Scientist: Our 64-residue minibinder covers a patch of helices, strands and loops on the N-acetyltransferase GCN5 from Micrococcaceae, where aromatic and charged side chains mix with exposed backbone.

The target sequence is: MNLPAHALPPACLRPWKDTEADIDSILTAFEADDMAGQCAEPINSVAAARRWLEPWLDPINETAVAFAIDVDGLAVGHVMASAIDRRHDTAWVSYWVSSAARGTGLASRATAALADHCLGPLGLFRLELAYRVNNPSSASVARNAGFQVEGVERAKLRYLNEAGKPVRFDVETCARLGSDGPAPAVPLPICE

The starting binder is: MDLLDAIRRLIRRNAPAFSPNDLYRYLQRLARIVEDLERRGEEDSPRYKEAKELFEELEARLEQ

Predicted complex (target, then binder):
């Protein structure tokens, strides 16, 4: 065999752009049923996708910083630090990856890159995130991005199962500090 | 930029990029500001009135 059998396409974090390609990526990502919780309104038209994109085009948005996760020129995800608090130098971290791009380590590498950016150049000291305990992918992303569990919020979230009956889930809360060492995951590069 | 100004822009520009959970974190920040101002007896201040208004506006948004 003369070619790498498993080489991954090039990936980076980059700014979101007001382009047809990025708008199409947003629309495609939000077609998946499990994405409804990632936005404040349905993203089912070009106009809605453009409204979703607007904060990231505004250079004076000082309460949040976000990047597109780019694979081979195509946006396949989003990573963000929000509710930035300059008194305590803290922020909340969230992300999503399009269903077709999941299971490849992108979320861990993207989150690690965002965290490095926030704790380094941006001058924040503490980053926070949380996830349901029944979501092992989220636990893996947090751990591999260098976050440590700080607590459990018992039975915090209520959902309906397939039978339509309520179930409750614990939420793990995690943090990563500027004084912590590098994340286990190799961060994505940040490009322009 | 002042934190209340930044939150006002976020709310008023109708930016759906923030999930309900993300917006809840901004609501928690507003609640602490309101509570701190109440503890200091500043309920008549312009800052208190603004923080309270933003809190109520964001809370209504999070209703659905």
């Amino acid at each position: 065999m003369n070619l790498p059998a498993h080489a991954l396409p090039p990936a980076c974090l980059r700014p979101w752009k007001d382009t047809e390609a990025d708008i199409d990526s947003i629309l495609t990502a939000f077609e998946a049923d499990d994405m409804a919780g990632q936005c404040a309104e349905p993203i089912n038209s070009v106009a809605a996708a453009r409204r979703w994109l607007e904060p990231w085009l505004d250079p004076i948005n000082e309460t949040a910083v976000a990047f597109a996760i780019d694979v081979d020129g195509l946006a396949v995800g989003h990573v963000m630090a929000s509710a930035i608090d300059r008194r305590h130098d803290t922020a909340w971290v969230s992300y999503w990856v399009s269903s077709a791009a999941r299971g490849t380590g992108l979320a861990s590498r993207a989150t690690a890159a965002l965290a490095d950016h926030c704790l380094g150049p941006l001058g924040l000291f503490r980053l926070e995130l949380a996830y349901r305990v029944n979501n092992p992918s989220s636990a893996s992303v947090a751990r591999n991005a260098g976050f440590q569990v700080e607590g459990v919020e018992r039975a915090k979230l209520r959902y309906l199962n397939e039978a339509g009956k309520p179930v409750r889930f614990d939420v793990e809360t995690c943090a990563r500090l500027g004084s912590d060492g590098p994340a286990p995951a190799v961060p994505l590069p940040i490009c322009e | 930029m002042d934190l209340l100004d930044a939150i006002r822009r976020l709310i008023r520009r109708n930016a759906p990029a923030f999930s309900p959970n993300d917006l809840y974190r901004y609501l928690q920040r507003l609640a602490r500001i309101v509570e701190d101002l109440e503890r200091r007896g500043e309920e008549d201040s312009p800052r208190y009135k603004e923080a309270k208004e933003l809190f109520e506006e964001l809370e209504a948004r999070l209703e659905q």

Colleague: Nothing here is measured; both structures and binding effects are computational predictions.

Scientist: Does P16G make the binder bind better?

Colleague: Yes, predicted binding goes up, so it becomes the current lead. Pro16, ending the binder's first helix, rests against the target's Glu41, Ile43, Arg51 and Trp52. Glycine gives that up but keeps a backbone hydrogen bond to target Ala40 and adds one to Glu41. Unlike proline, it has a backbone NH to donate, which probably helps.

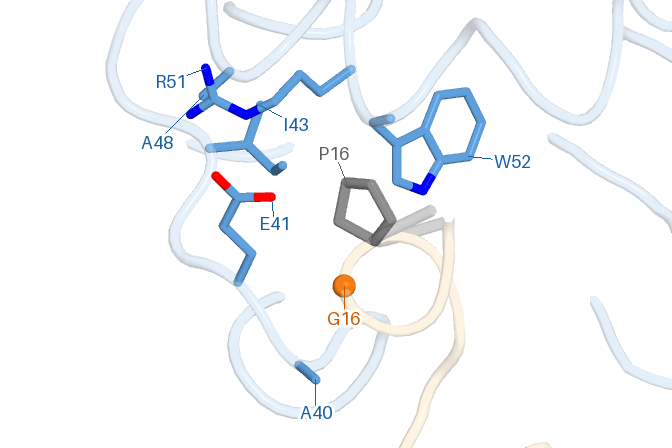
P16G near target Ala40, Glu41 and Trp52, with the old side chain gray, the new one orange and target residues blue. Dashes in these pictures mark polar contacts in a single prediction; the text follows the consensus of the predictions, so the two can differ.

Scientist: Would you keep G16E or drop it?

Colleague: Drop it; predicted binding suffers badly. Gly16 bonds to the target's Ala40 and Glu41 backbone, whereas this design has no reliable placement. Glutamate may crowd that loop or repel Glu41.

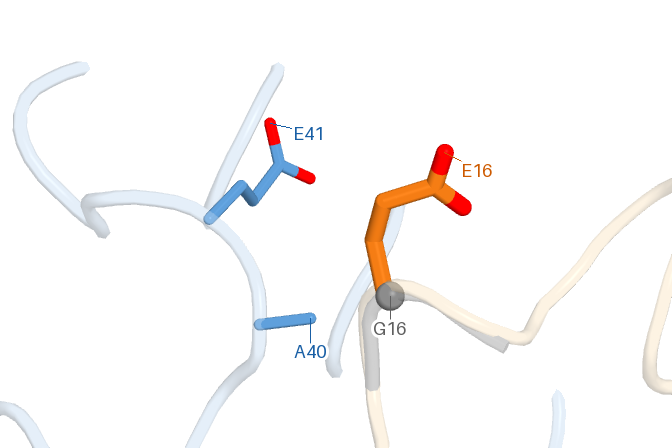
G16E beside target Ala40 and Glu41.

Scientist: How would you describe the impact of M1T?

Colleague: Strongly negative, by prediction. Met1, at the binder's tip, lies against target Ile60, and with threonine no convincing complex emerges. That small contact hardly explains so large an effect.

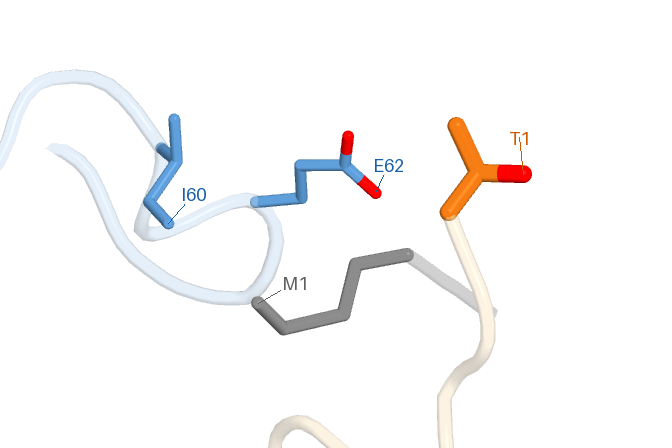
M1T laid onto the earlier pose, near target Ile60 and Glu62.

Scientist: With L3F, R9E, A17K and D36N, is binding tighter or looser than the current lead's?

Colleague: Predicted to be far looser, and the binder's position becomes uncertain. In the current lead, Leu3 grazes target Thr63 and Ile84, Arg9 and Asp36 form salt bridges with target Asp58 and Arg87, and Ala17 nestles against target Trp52. Lost charge pairing or a bulky lysine could hurt, but no change can be singled out.

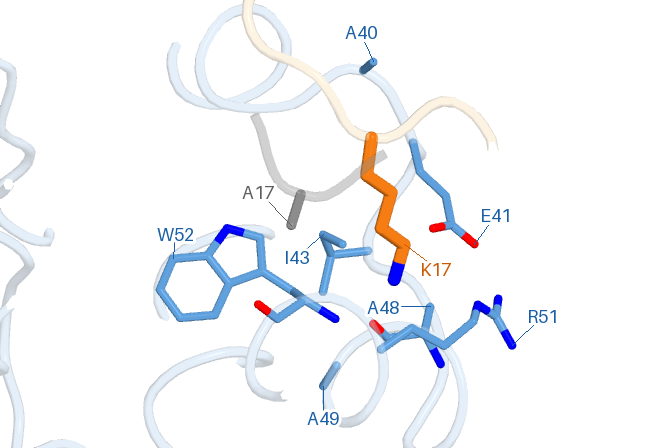
A17K laid onto the earlier pose, near target Ala40, Arg51 and Trp52.

Scientist: Does N14H improve binding?

Colleague: Yes, in the prediction, and it carries forward. Asn14, in the binder's first helix, touches target Pro55; histidine reaches Glu54 too. Its ring may cover that target helix better, although binder Met1 and Arg9 leave target Ile60.

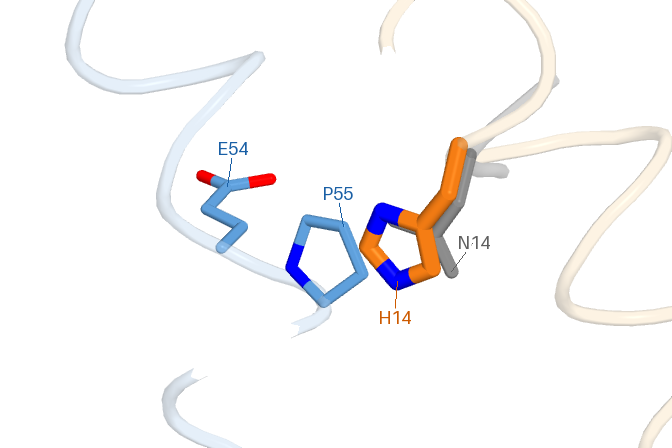
N14H beside target Glu54 and Pro55.

Scientist: Keep or drop R9E, R13I, H14V and P20L together?

Colleague: Drop them; computed binding falls sharply, leaving no trustworthy pose. In the current lead, Arg9 pairs with target Asp58, His14 covers target Glu54 and Pro55, Arg13 has no lasting contact, and Pro20 brushes target Gly37. Both designs with R9E fare badly, suggesting repulsion from Asp58, but neither isolates it.

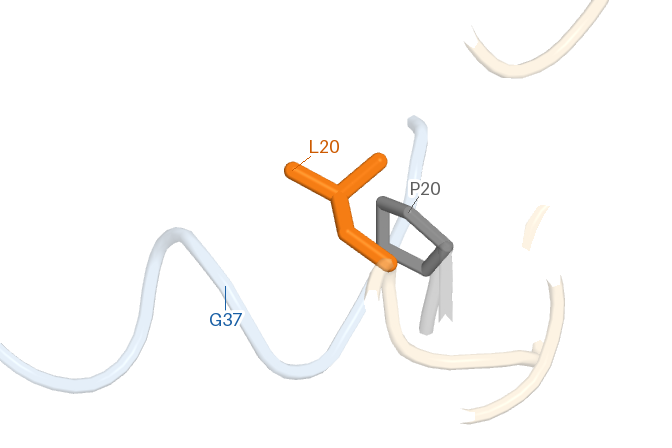
P20L beside target Gly37.

Scientist: What impact does P20Y have alone?

Colleague: Negative, the prediction says. Pro20, starting the binder's second helix, only skims target Gly37, while tyrosine leans on Ala40. Binder Arg9 and Arg29 also gain contacts with target Ile60 and Ala83, so the contacts don't explain the decline.

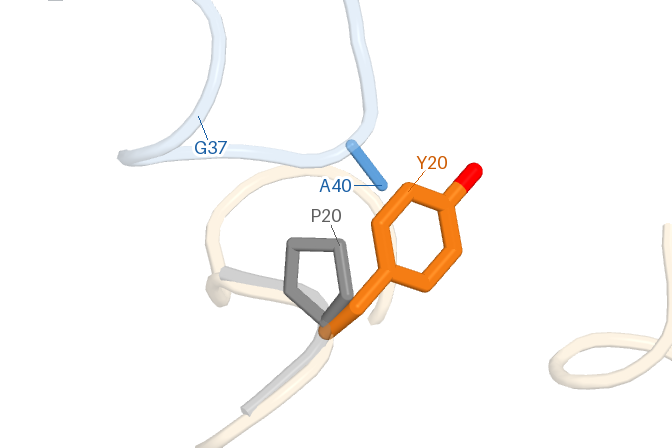
P20Y beside target Gly37 and Ala40.

Scientist: Does L3R bind more tightly or more loosely?

Colleague: Neither; it is expected to bind about as well, so Leu3 stays. That leucine, early in the binder's first helix, grazes target Thr63. Arginine forms a salt bridge with target Glu62, but binder Met1 loses its hydrogen bond there, perhaps cancelling the gain.

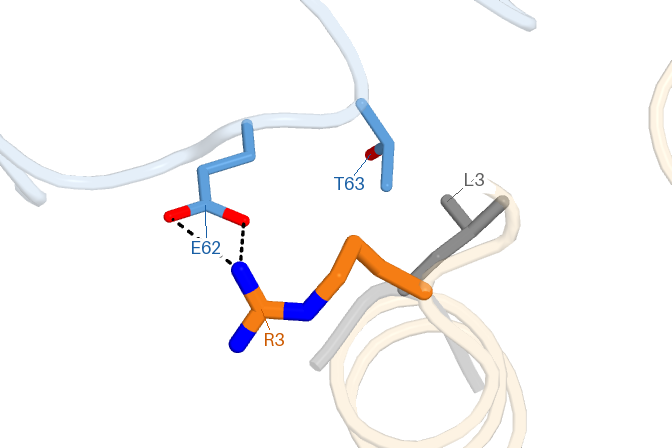
L3R beside target Glu62 and Thr63.

Scientist: Does Y26F help?

Colleague: No, modelled binding is worse. Tyr26, in the binder's second helix, hydrogen-bonds to target Thr63 and the Ala83 backbone. Phenylalanine still sits against Ser82 and Ala83 but lacks the hydroxyl. In this pose, those bonds seem worth more than the hold binder Arg29 gains on Ala83.

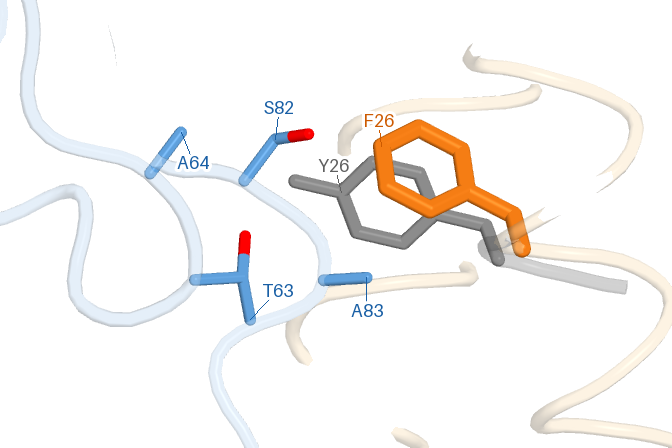
Y26F beside target Thr63, Ser82 and Ala83.

Scientist: Would you keep I7L, P20Y, Y26F and D36E combined?

Colleague: Keep them; predicted binding improves, making this the current lead. The binder shifts, and Tyr20 now makes a backbone hydrogen bond with target Gly37 while resting on Gly37 and Ala40. Phe26 lies against target Ala83, which Leu7 grazes in place of Ile7's brush with Thr63. Binder Leu3 settles onto target Ala83 and Asp85, while Glu36 and Arg9 lack the earlier salt bridges to target Arg87 and Asp58.

P20Y and Y26F each lower predicted binding alone, so the new pose may suit them better. No single change can take the credit.

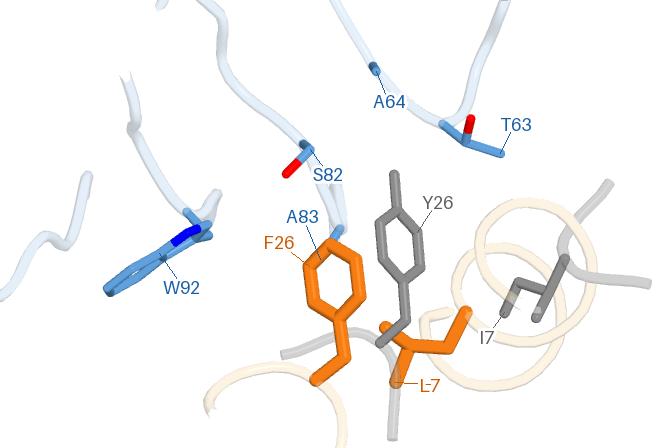
Y26F and I7L near target Thr63, Ser82, Ala83 and Trp92.

Scientist: And the impact of M1L?

Colleague: Negligible, as computed, so Met1 stays. It touches target Glu62 and Thr63, and leucine keeps only Glu62. A similarly greasy side chain apparently serves as well.

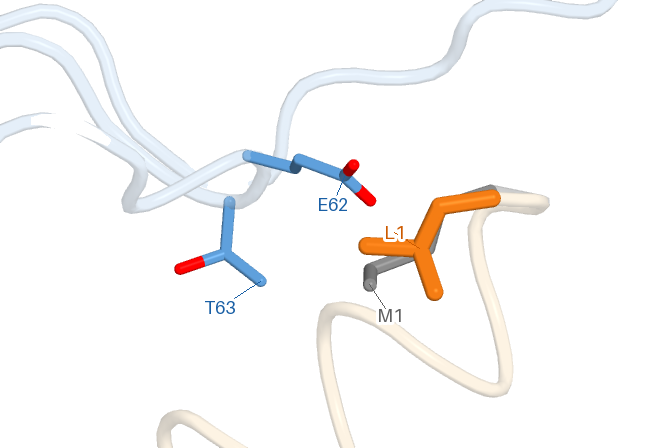
M1L beside target Glu62 and Thr63.

Scientist: Is binding tighter or looser with M1R, S19Q, R25M and E36W?

Colleague: Much looser than the current lead's, by prediction. Binder Arg1 gains a salt bridge with target Glu62, but Gln19, in the binder's loop, loses serine's backbone bond to target Gln38. Met25 stays on target Trp92 without arginine's bridge to Glu153, and Trp36, like Glu36, finds no steady partner. Binder Gly16 and Phe18 also lose their backbone bonds to the target's Ala40–Glu41 stretch. That may be the main cost, though which change causes it is unclear.

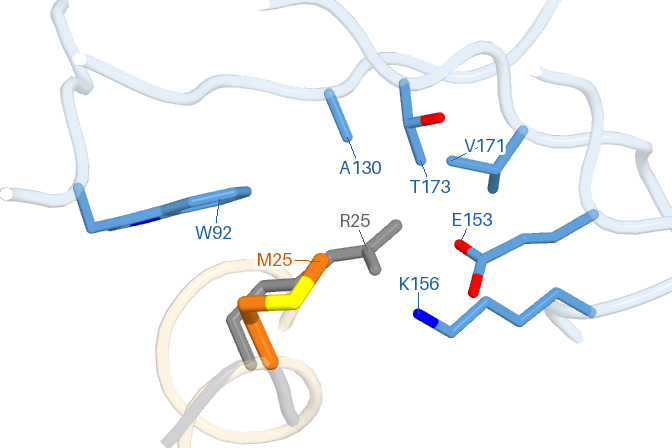
R25M near target Trp92, Glu153 and Lys156.

Scientist: Does L23E make it bind better?

Colleague: No, predicted binding is far worse. Leu23, in the binder's second helix, only just reaches target Ala40, and glutamate makes no stable contact. Yet binder Gly16 loses its bonds to target Ala40 and Glu41. Leucine may support the binder's turn in a way a charged side chain cannot.

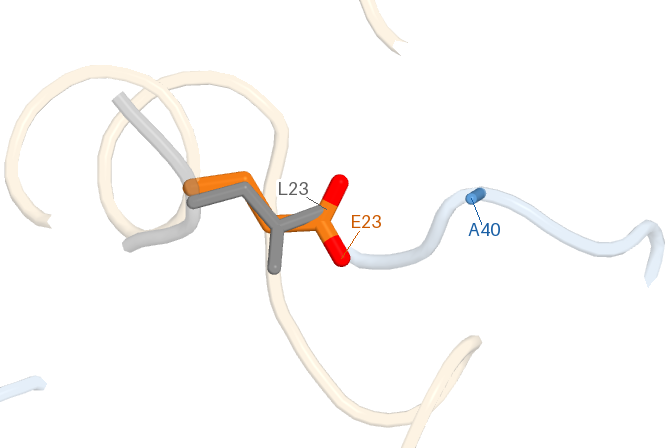
L23E beside target Ala40.

Scientist: Keep A6R or drop it?

Colleague: Keep it; computed binding improves, and it becomes the current lead. Ala6, in the binder's first helix, touches target Thr63. Arginine lies along target Ile84 and hydrogen-bonds to the backbone of Glu62 and Ile84, so its reach probably lets it tie those loops together. Binder Arg9 also gains a salt bridge with Glu62.

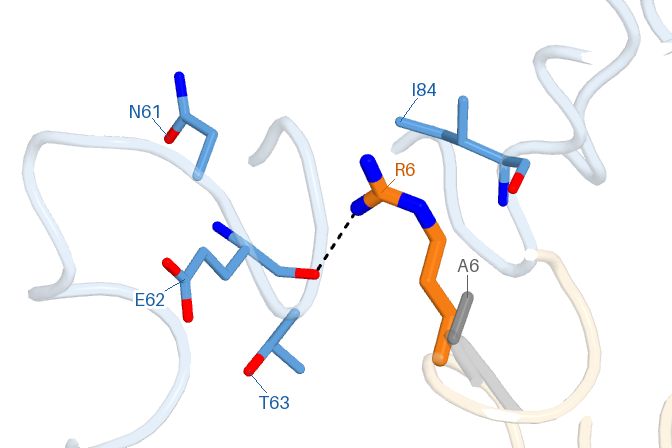
A6R near target Glu62, Thr63 and Ile84.

Scientist: How would you describe the effect of R25K?

Colleague: Negligible, the prediction suggests, so Arg25 stays. Both side chains, on the binder's second helix, lie on target Trp92. Arginine pairs with target Glu153, close to the like-charged Lys156, whereas lysine pairs with Glu128. Binder Arg29 switches from Glu128 to target Asp85, so this looks like an even exchange.

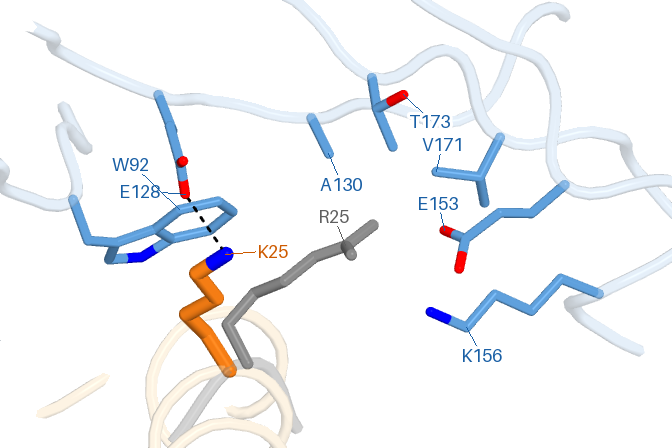
R25K near target Trp92, Glu128, Glu153 and Lys156.

Scientist: Which design is best overall?

Colleague: The one carrying A6R, I7L, N14H, P16G, P20Y, Y26F and D36E. It is predicted to bind far better than the start, with a confidently modelled interface.

Its sequence is: MDLLDRLRRLIRRHAGAFSYNDLYRFLQRLARIVEELERRGEEDSPRYKEAKELFEELEARLEQ

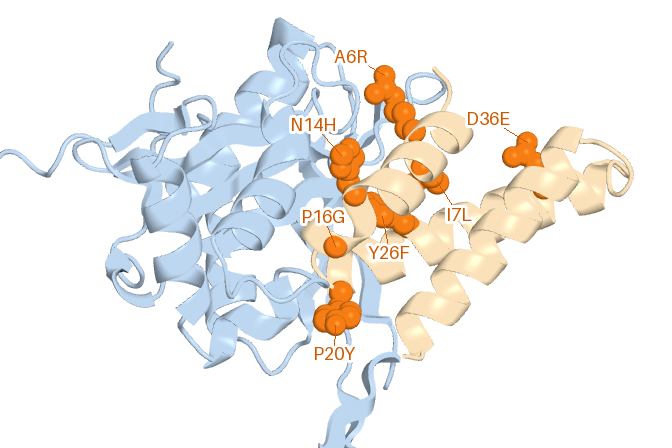
The final complex, with the target pale blue, the binder pale orange and side chains that differ from the start as orange spheres.

Scientist: So what does this target want from a binder?

Colleague: The predictions favor backbone pairing between binder residues 16–20 and the target's Gly37–Glu41 stretch, with glycine at 16 and a hydrophobic Leu23 nearby. Binder Ala17 and Phe18 supply nonpolar contact with target Trp52, Trp56 and Met80, and His14 covers target Pro55. Arginine at binder position 6 reaches the target's loop backbone, while positive side chains at 9, 25 and 29 meet its acidic residues, with lysine serving equally at 25.

They disfavor glutamate at binder positions 16 and 23, threonine at 1 and, less certainly, a charge reversal at 9. Tyr20 and Phe26 are favored only within the combination that shifts the pose; in the earlier pose, Pro20 and the hydrogen-bonding Tyr26 do better.